Scientist: Which surface of the target, a DUF2529 domain-containing protein from Salisediminibacterium, does this 65-residue minibinder cover?

Target: MKMFFTQLQGLAKDIEDQEDIIEDAARLLAMSIVSDGSVYWYSEGEMDGIVTQAMTGDDGIPDSKRWSEAHSLSEQDTVVICSKWRDSVSASDVAKRAEEAGATVIGITSAMSVSKDKHDWTTGAELLLVNGVSKGLIPSEDGETRIGTPHLLAGLHVYYTLFFVLRDILDDQMA

Starting binder: HKKIRKSSKKNIAYIIEILFQIFEDFEEEFLAQGPGSKAAKKRKKKFKKTFQRFMKKLLEKYFSQ

Modelled complex:
């Protein structure tokens, strides 16, 4: 238990070190929200919990909608891609469609590596936020494997940092 | 805090003012950071491009009213 909490503190510091990037991401979101654009959320795996938080939680982000192929994207929209897999083909297709529409792309992803032979959708994102998780945080007793990959937990830390900065921006501009 | 619905020229002008304030705040913070890394300068360039894209779209709406 204490080793895992210590590793979480390390992830929290990695997220705090991205403060400038998170502020810029919050400003991009604010521009979409203020200009009546939509915020579309695409997610994969356990990172879908971030989208649930954004759309249904008490600390939600205004004008949030779940990504759908049926939506007509505009240049005032932002697409947030939440996936731990930097080489996801599906996330790459979403990023390409957003780019073709001129929409803003923000990524929330992992610290996992990508094979040199695979496409990395994160290279096309306007801003990339990283949850810091790559390998399991806790080595097994035999030292052969690692467990504890808190992609959602650390992803929600990124989300909340973004939420609070965005909230401050919107409160200042719409008070 | 509710976003403003765009249905008139006055509302579009108000949104344009808000975007300018967001951009000016961004510029102030960037200048306060002093000499930035290459990555920070690249982020600033991307943000300016995105701001210009939003402004162009809003101005087109404004003058089409």

Colleague: Its two helices cover the target helix running from Asp20 to Ser35, with Leu28, Met31 and Val34 as hydrophobic footholds and Glu75, Gln76, Glu126 and Gln173 on the flanks. All structures and outcomes here are computed, with nothing measured in a lab. Each step is compared with the reference, the best design so far.

Scientist: I only want swaps that improve binding. Does I18V+F47L qualify?

Colleague: It doesn't; predicted binding goes down. Binder Val18 keeps the contacts with target Val34 and Gln173. Binder Leu47 retains target Leu28 but trades Arg27 and Met31 for Asp24. Losing the ring's reach may matter, though the swaps aren't separated.

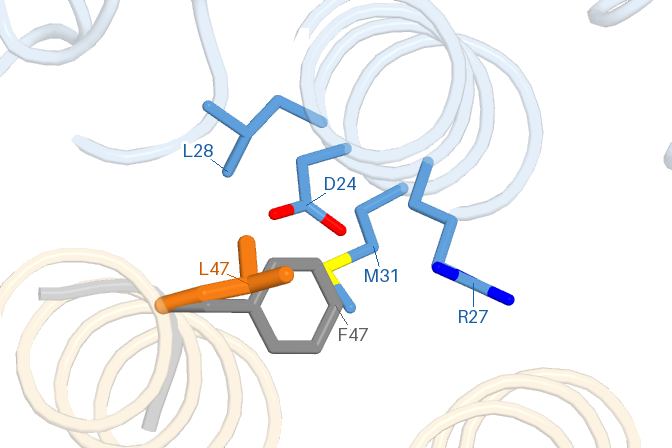
F47L beside target Asp24, Arg27, Leu28 and Met31, with the old side chain gray, the new one orange and target residues blue. Here and below, any dashes link polar atoms that lie close in one sampled model; the discussion ignores those that don't recur across predictions.

Scientist: Does E29W improve affinity?

Colleague: No, predicted affinity drops. Binder Glu29 forms a salt bridge with target Arg27, despite sitting near the like-charged Glu23. Tryptophan instead lies against target Asp20 and Glu23, and binder Gln33 loses its hydrogen bond to Asp20. The packing probably can't repay those polar losses.

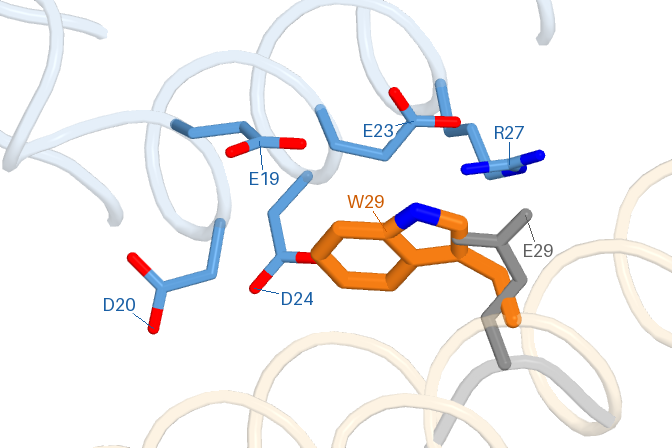
E29W near target Asp20, Glu23 and Arg27.

Scientist: Does F26E+T50R favor or disfavor binding?

Colleague: It strongly disfavors predicted binding. In the reference, Phe26 covers target Asp24 and Arg27, while Thr50 meets target Leu28 and Glu126. The variant can't be placed reliably, so a penalty for burying new charges is only a guess.

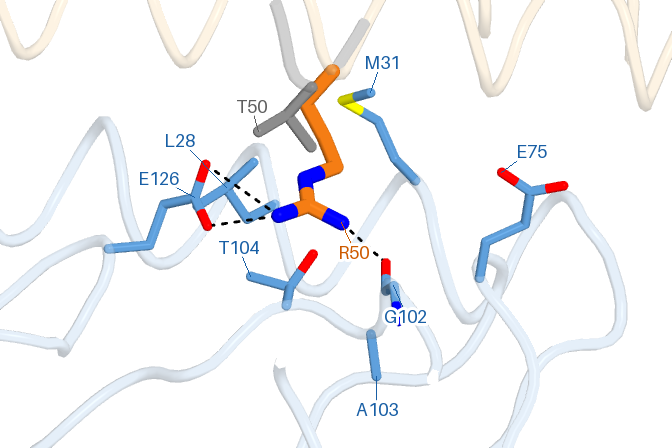
T50R with target Leu28, Met31 and Glu126.

Scientist: Weaker or stronger with K57I?

Colleague: Stronger, by prediction, and it becomes the reference. On the binder's second helix, Lys57 touches target Gln76, whereas isoleucine touches both Glu75 and Gln76. A branched hydrophobic side chain may fit better against the carbon portions of these polar loop residues.

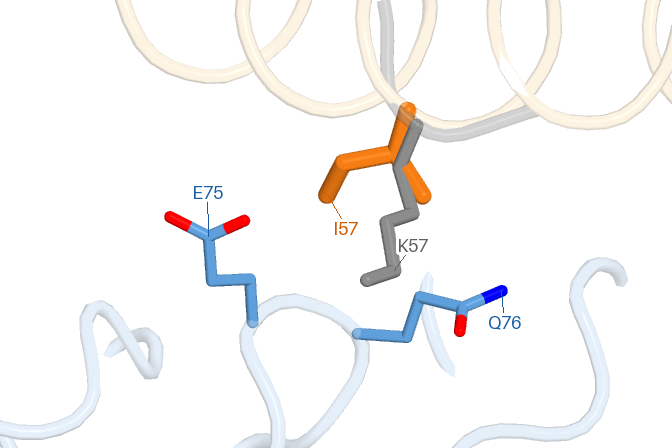
K57I beside target Glu75 and Gln76.

Scientist: Does K3L qualify as an improvement?

Colleague: It doesn't; predicted binding is flat. Neither side chain, in the binder's opening loop, holds a lasting contact with the target.

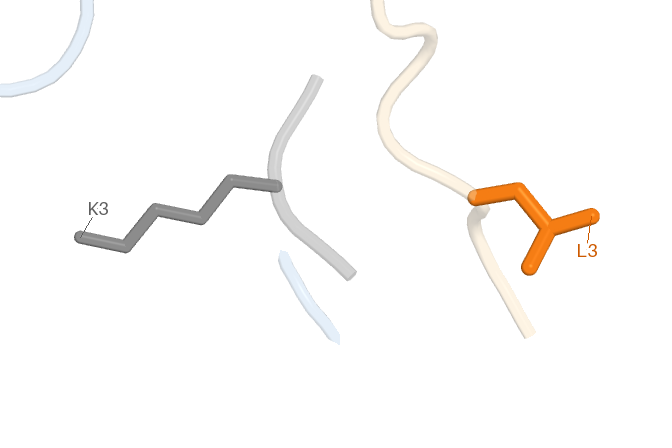
K3L, with the old binder laid onto the new pose and no target residue close enough to draw.

Scientist: Can you tell me whether I4L improves affinity?

Colleague: No, modelled affinity drops sharply. Binder Ile4 has no stable partner on the target, and the variant's placement is uncertain. The contacts don't explain this result.

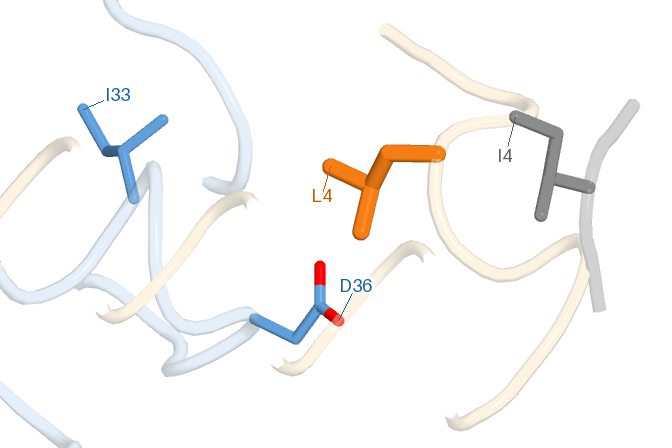
I4L laid onto the earlier design's pose, near target Ile33 and Asp36.

Scientist: Comment on how R43K+K46P+I57M affects binding.

Colleague: It heavily disfavors binding in the prediction. The reference's Arg43 rests on target Ile21 and Leu127, its Lys46 grazes Ala125 and Glu126, and its Ile57 meets Glu75 and Gln76. No dependable arrangement emerges for the variant. Proline could disrupt the second helix, but any of the swaps might contribute.

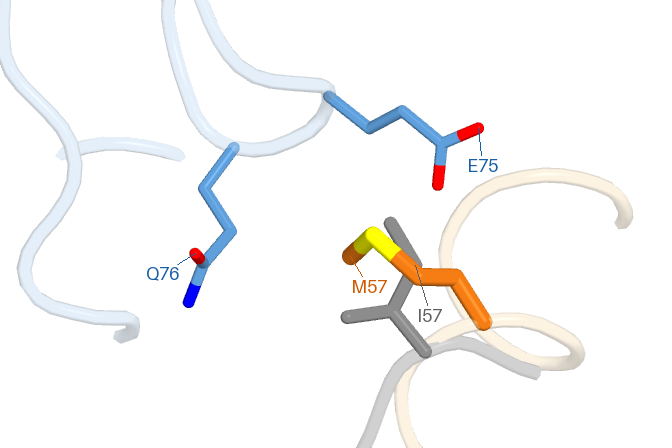
I57M beside target Glu75 and Gln76.

Scientist: Is binding weaker or stronger with T50V+R53K?

Colleague: Stronger, as computed, so both swaps join K57I in the reference. Binder Val50 stays on target Leu28 but gives up threonine's hydrogen bond to Glu126. Binder Lys53 preserves arginine's hydrogen bonds to target Thr104 and the backbones of Glu75 and Gly102, and adds packing against Glu75. Elsewhere, binder Arg5 gains a salt bridge to target Asp36, and binder Ile15 leaves target Ser35. Valine may suit its hydrophobic neighbor, or lysine may fit more snugly.

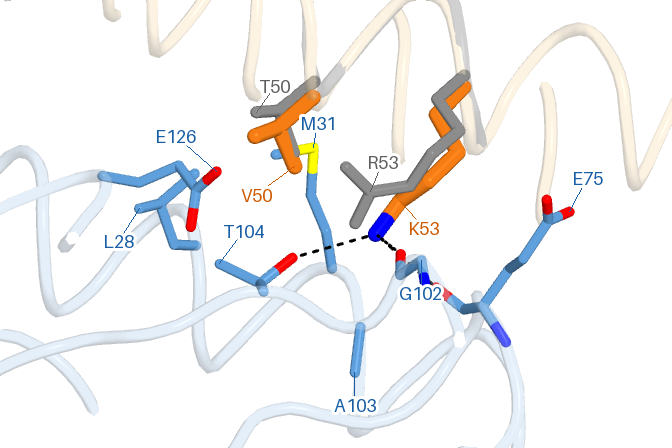
T50V+R53K among target Leu28, Glu75, Gly102, Thr104 and Glu126.

Scientist: Does Y14R+Q21N+F54H make the cut?

Colleague: It does; predicted binding goes up, and all three carry forward. Binder position 14 loses its hydrogen bond to the backbone of target Gln173, but binder Asn21 hydrogen-bonds and nestles against that residue, which Gln21 only brushed. Binder His54 keeps target Met31 and Gln76 while releasing Ser32 and Ser35. The binder's Ile22 and Val50 also gain target Ala30 and Met31, respectively. Closer packing along the central helix may help, but no single swap earns the credit.

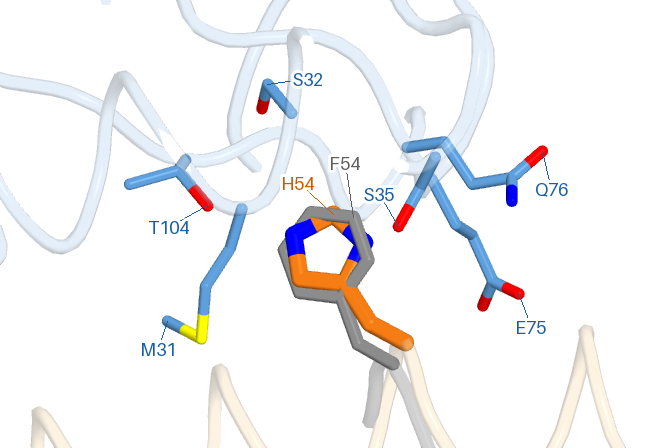
F54H beside target Met31, Ser32, Ser35 and Gln76.

Scientist: Is affinity improved by F47A?

Colleague: No, expected affinity falls steeply. Binder Phe47 spans target Arg27, Leu28 and Met31, while alanine scarcely reaches Leu28. New salt bridges from binder Arg43 and Lys44 to target Asp24 don't compensate. Together with the earlier leucine variant, this suggests the center needs a large hydrophobic side chain.

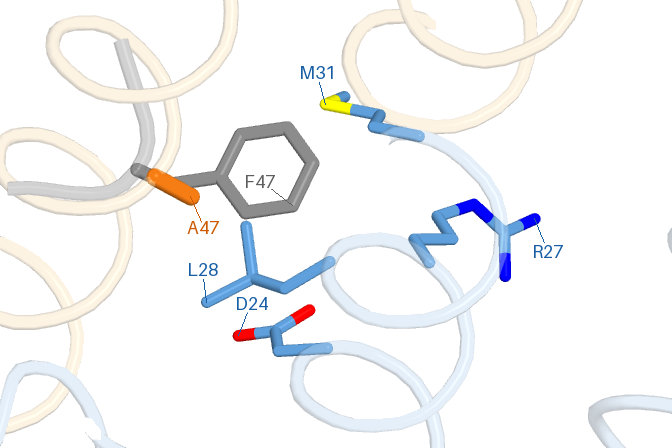
F47A facing target Asp24, Arg27, Leu28 and Met31.

Scientist: Does R43H+K46R favor or disfavor binding?

Colleague: Neither, by prediction, so the reference stays. Binder His43 keeps target Leu127 and exchanges Ile21 for a hydrogen bond and packing with Asp24. Binder Arg46 keeps the backbone bond to target Ala125 and adds one to Thr123, but leaves Glu126. Gains and losses may cancel.

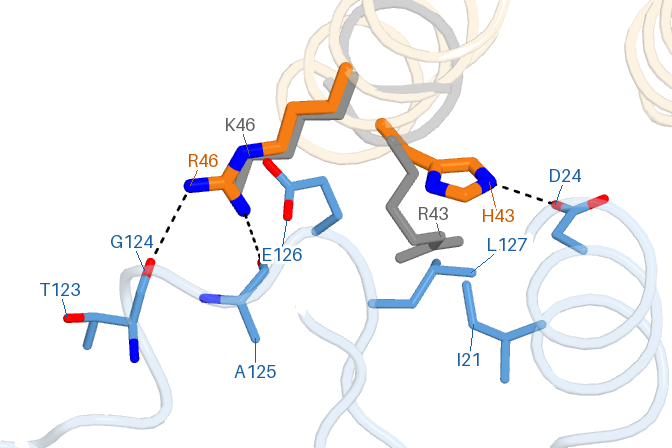
R43H+K46R near target Ile21, Asp24, Thr123, Ala125 and Leu127.

Scientist: Weaker or stronger with I4L+I15V+E29D?

Colleague: Neither, as modelled. The binder's Leu4 finds no lasting partner, and its Val15 touches target Val34 as isoleucine does. Binder Asp29 gains a salt bridge to target Arg27 but remains near the negative Glu23. The earlier drop with I4L doesn't recur in this setting.

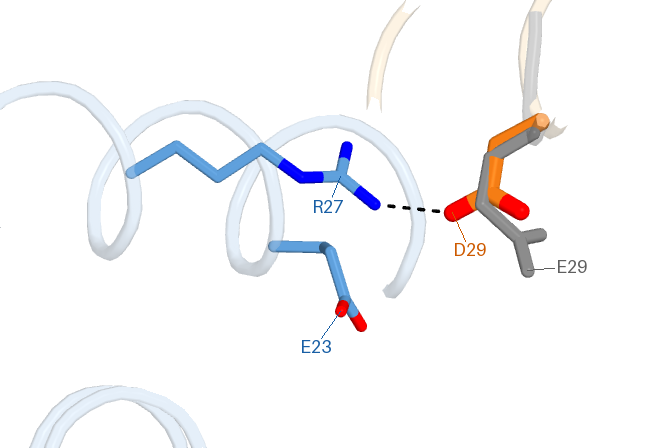
E29D with target Glu23 and Arg27.

Scientist: Would K3L+I15V+E29D count as a gain?

Colleague: It wouldn't; computed binding is level. In this reference, binder Lys3 forms salt bridges with target Asp36 and Asp63. Leucine instead touches target Met174, while binder Lys2 picks up Asp63, possibly cushioning the loss. The other swaps behave as in the previous step.

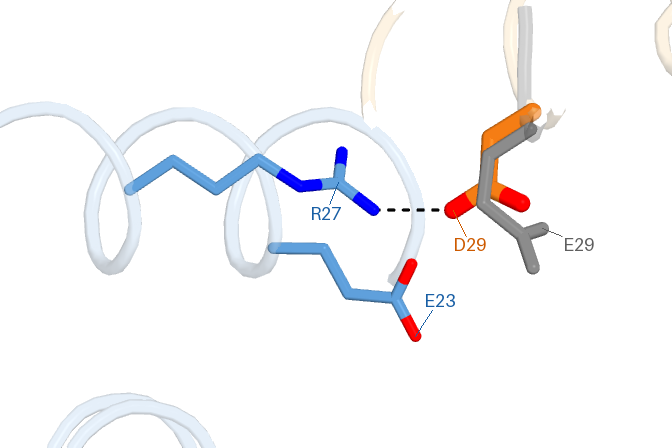
E29D beside target Glu23 and Arg27.

Scientist: Does H1S+K6G+R43H raise affinity?

Colleague: No, predicted affinity is steady. Binder position 1 only skims the target either way, and position 6 has no persistent contact. Binder His43 again exchanges target Ile21 for Asp24, apparently an even trade.

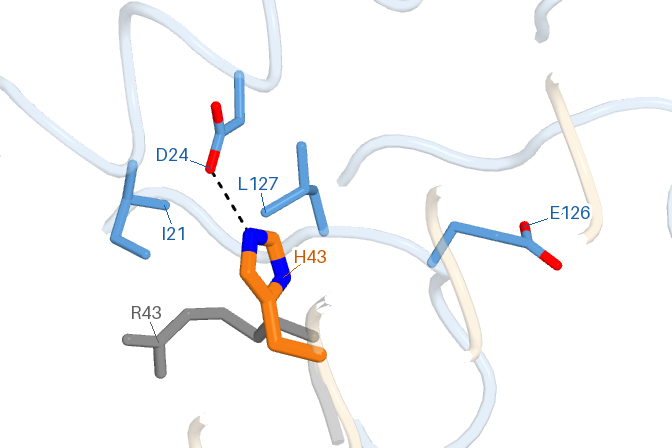
R43H among target Ile21, Asp24, Glu126 and Leu127.

Scientist: Does I15V+K46R help or hinder binding?

Colleague: It is expected to do neither. Binder Val15 still meets target Val34, and binder Arg46 reproduces lysine's backbone bond to target Ala125 and packing against Glu126. Both swaps conserve the chemistry.

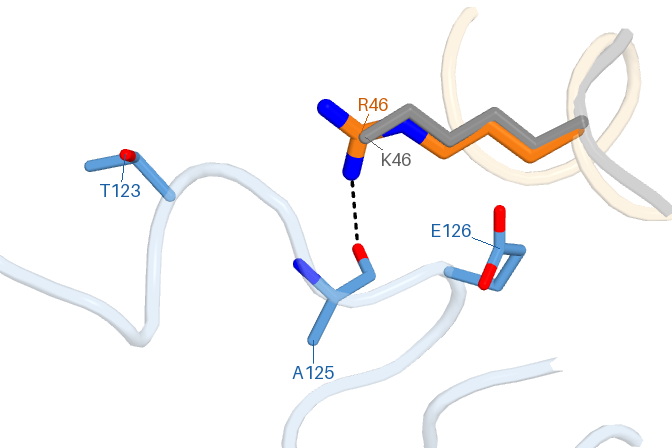
K46R near target Thr123, Ala125 and Glu126.

Scientist: And K3L+I15V, weaker or stronger?

Colleague: Neither, in the prediction. Binder Leu3 again trades the salt bridges for target Met174, and binder Val15 keeps target Val34. Those loop salt bridges seem dispensable.

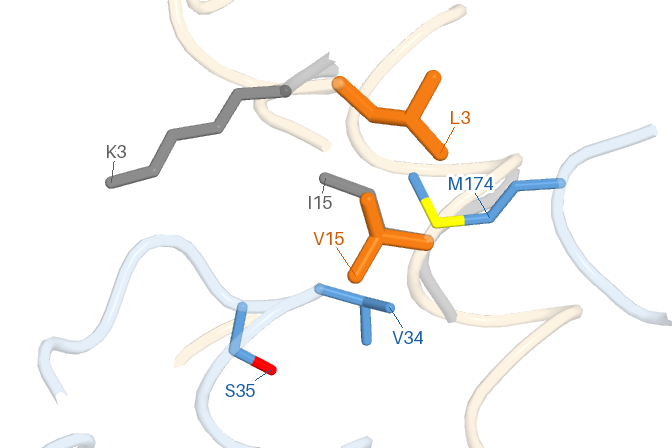
K3L+I15V near target Val34, Ser35 and Met174, with the old binder laid onto the new pose.

Scientist: Does I4L+S7K earn a place?

Colleague: It doesn't; modelled binding is flat. Binder Leu4 remains unengaged, while binder Lys7 forms a salt bridge to target Asp36 where serine has no regular contact. Charge pairs on flexible loops often add little, which may apply here.

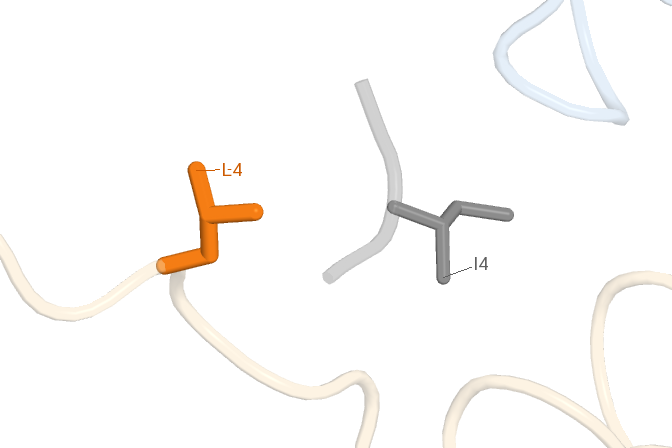
I4L, with the old binder laid onto the new pose and no target residue within drawing range.

Scientist: Does affinity improve with H1S+K10E+H54F?

Colleague: No, computed affinity holds steady. The binder's Ser1 and Glu10 make no lasting contacts. Its restored Phe54 regains target Ser32 and Ser35, but its Ile22 and Val50 lose target Ala30 and Met31. Either ring seems acceptable at position 54.

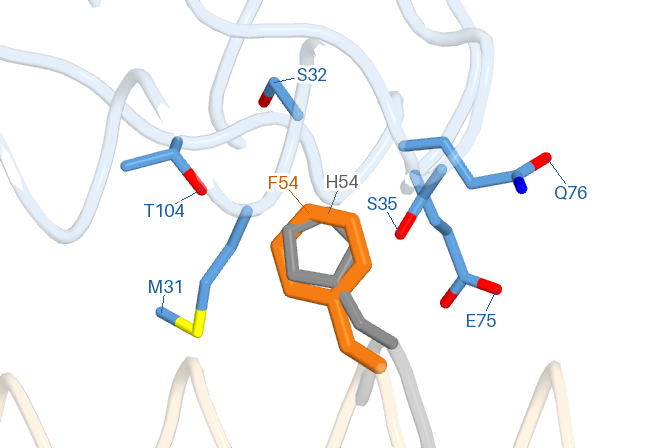
H54F beside target Met31, Ser32, Ser35 and Gln76.

Scientist: Is H1S+K6G favorable or unfavorable for binding?

Colleague: Neither, as predicted. Serine loses binder His1's glancing contacts with target Pro62 and Met174, and binder position 6 stays unengaged, so little changes at the interface.

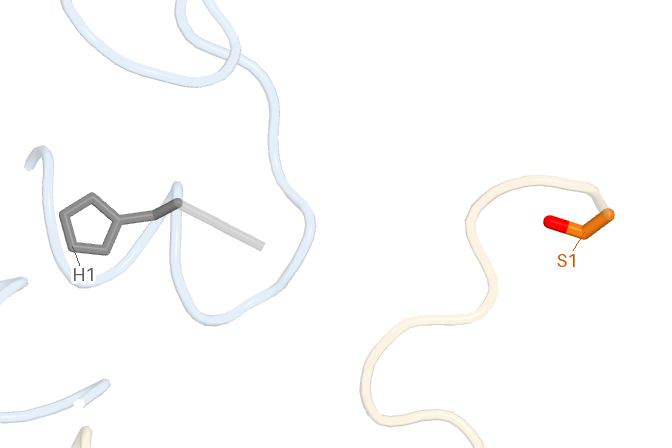
H1S, with the old binder laid onto the new pose and no target residue near enough to show.

Scientist: Which design is best overall?

Colleague: The one carrying Y14R+Q21N+T50V+R53K+F54H+K57I. Its predicted binding is far better than the starting design's, and its interface is modelled with confidence.

Final binder: HKKIRKSSKKNIARIIEILFNIFEDFEEEFLAQGPGSKAAKKRKKKFKKVFQKHMKILLEKYFSQ

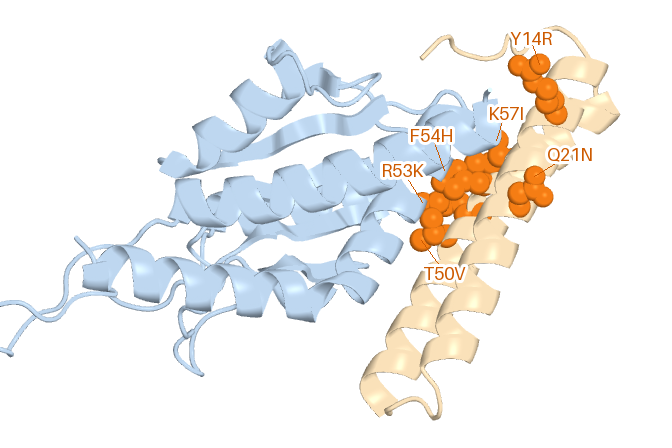
The final complex, with the target pale blue, the binder pale orange and side chains that differ from the start as orange spheres.

Scientist: What does this target want from a binder?

Colleague: The predictions favor hydrophobic coverage of its central helix, most clearly by binder Phe47 over target Arg27, Leu28 and Met31. The binder's Ile22, Phe26, Val50 and Phe51 extend that patch, while aliphatic side chains at 15, 18 and 19 cover target Val34.

Around the edge, they favor binder Ile57 against target Glu75 and Gln76. They also favor designs with binder Asn21 hydrogen-bonding to target Gln173, and binder Lys53 to target Glu75, Gly102 and Thr104, though both arrive alongside other swaps. Binder position 54 accepts histidine or phenylalanine, and changes to the opening loop bring no predicted gain.

They argue against shrinking binder Phe47 or replacing the acid at 29 with tryptophan and, less certainly, against charges at 26 and 50 or proline within the second helix.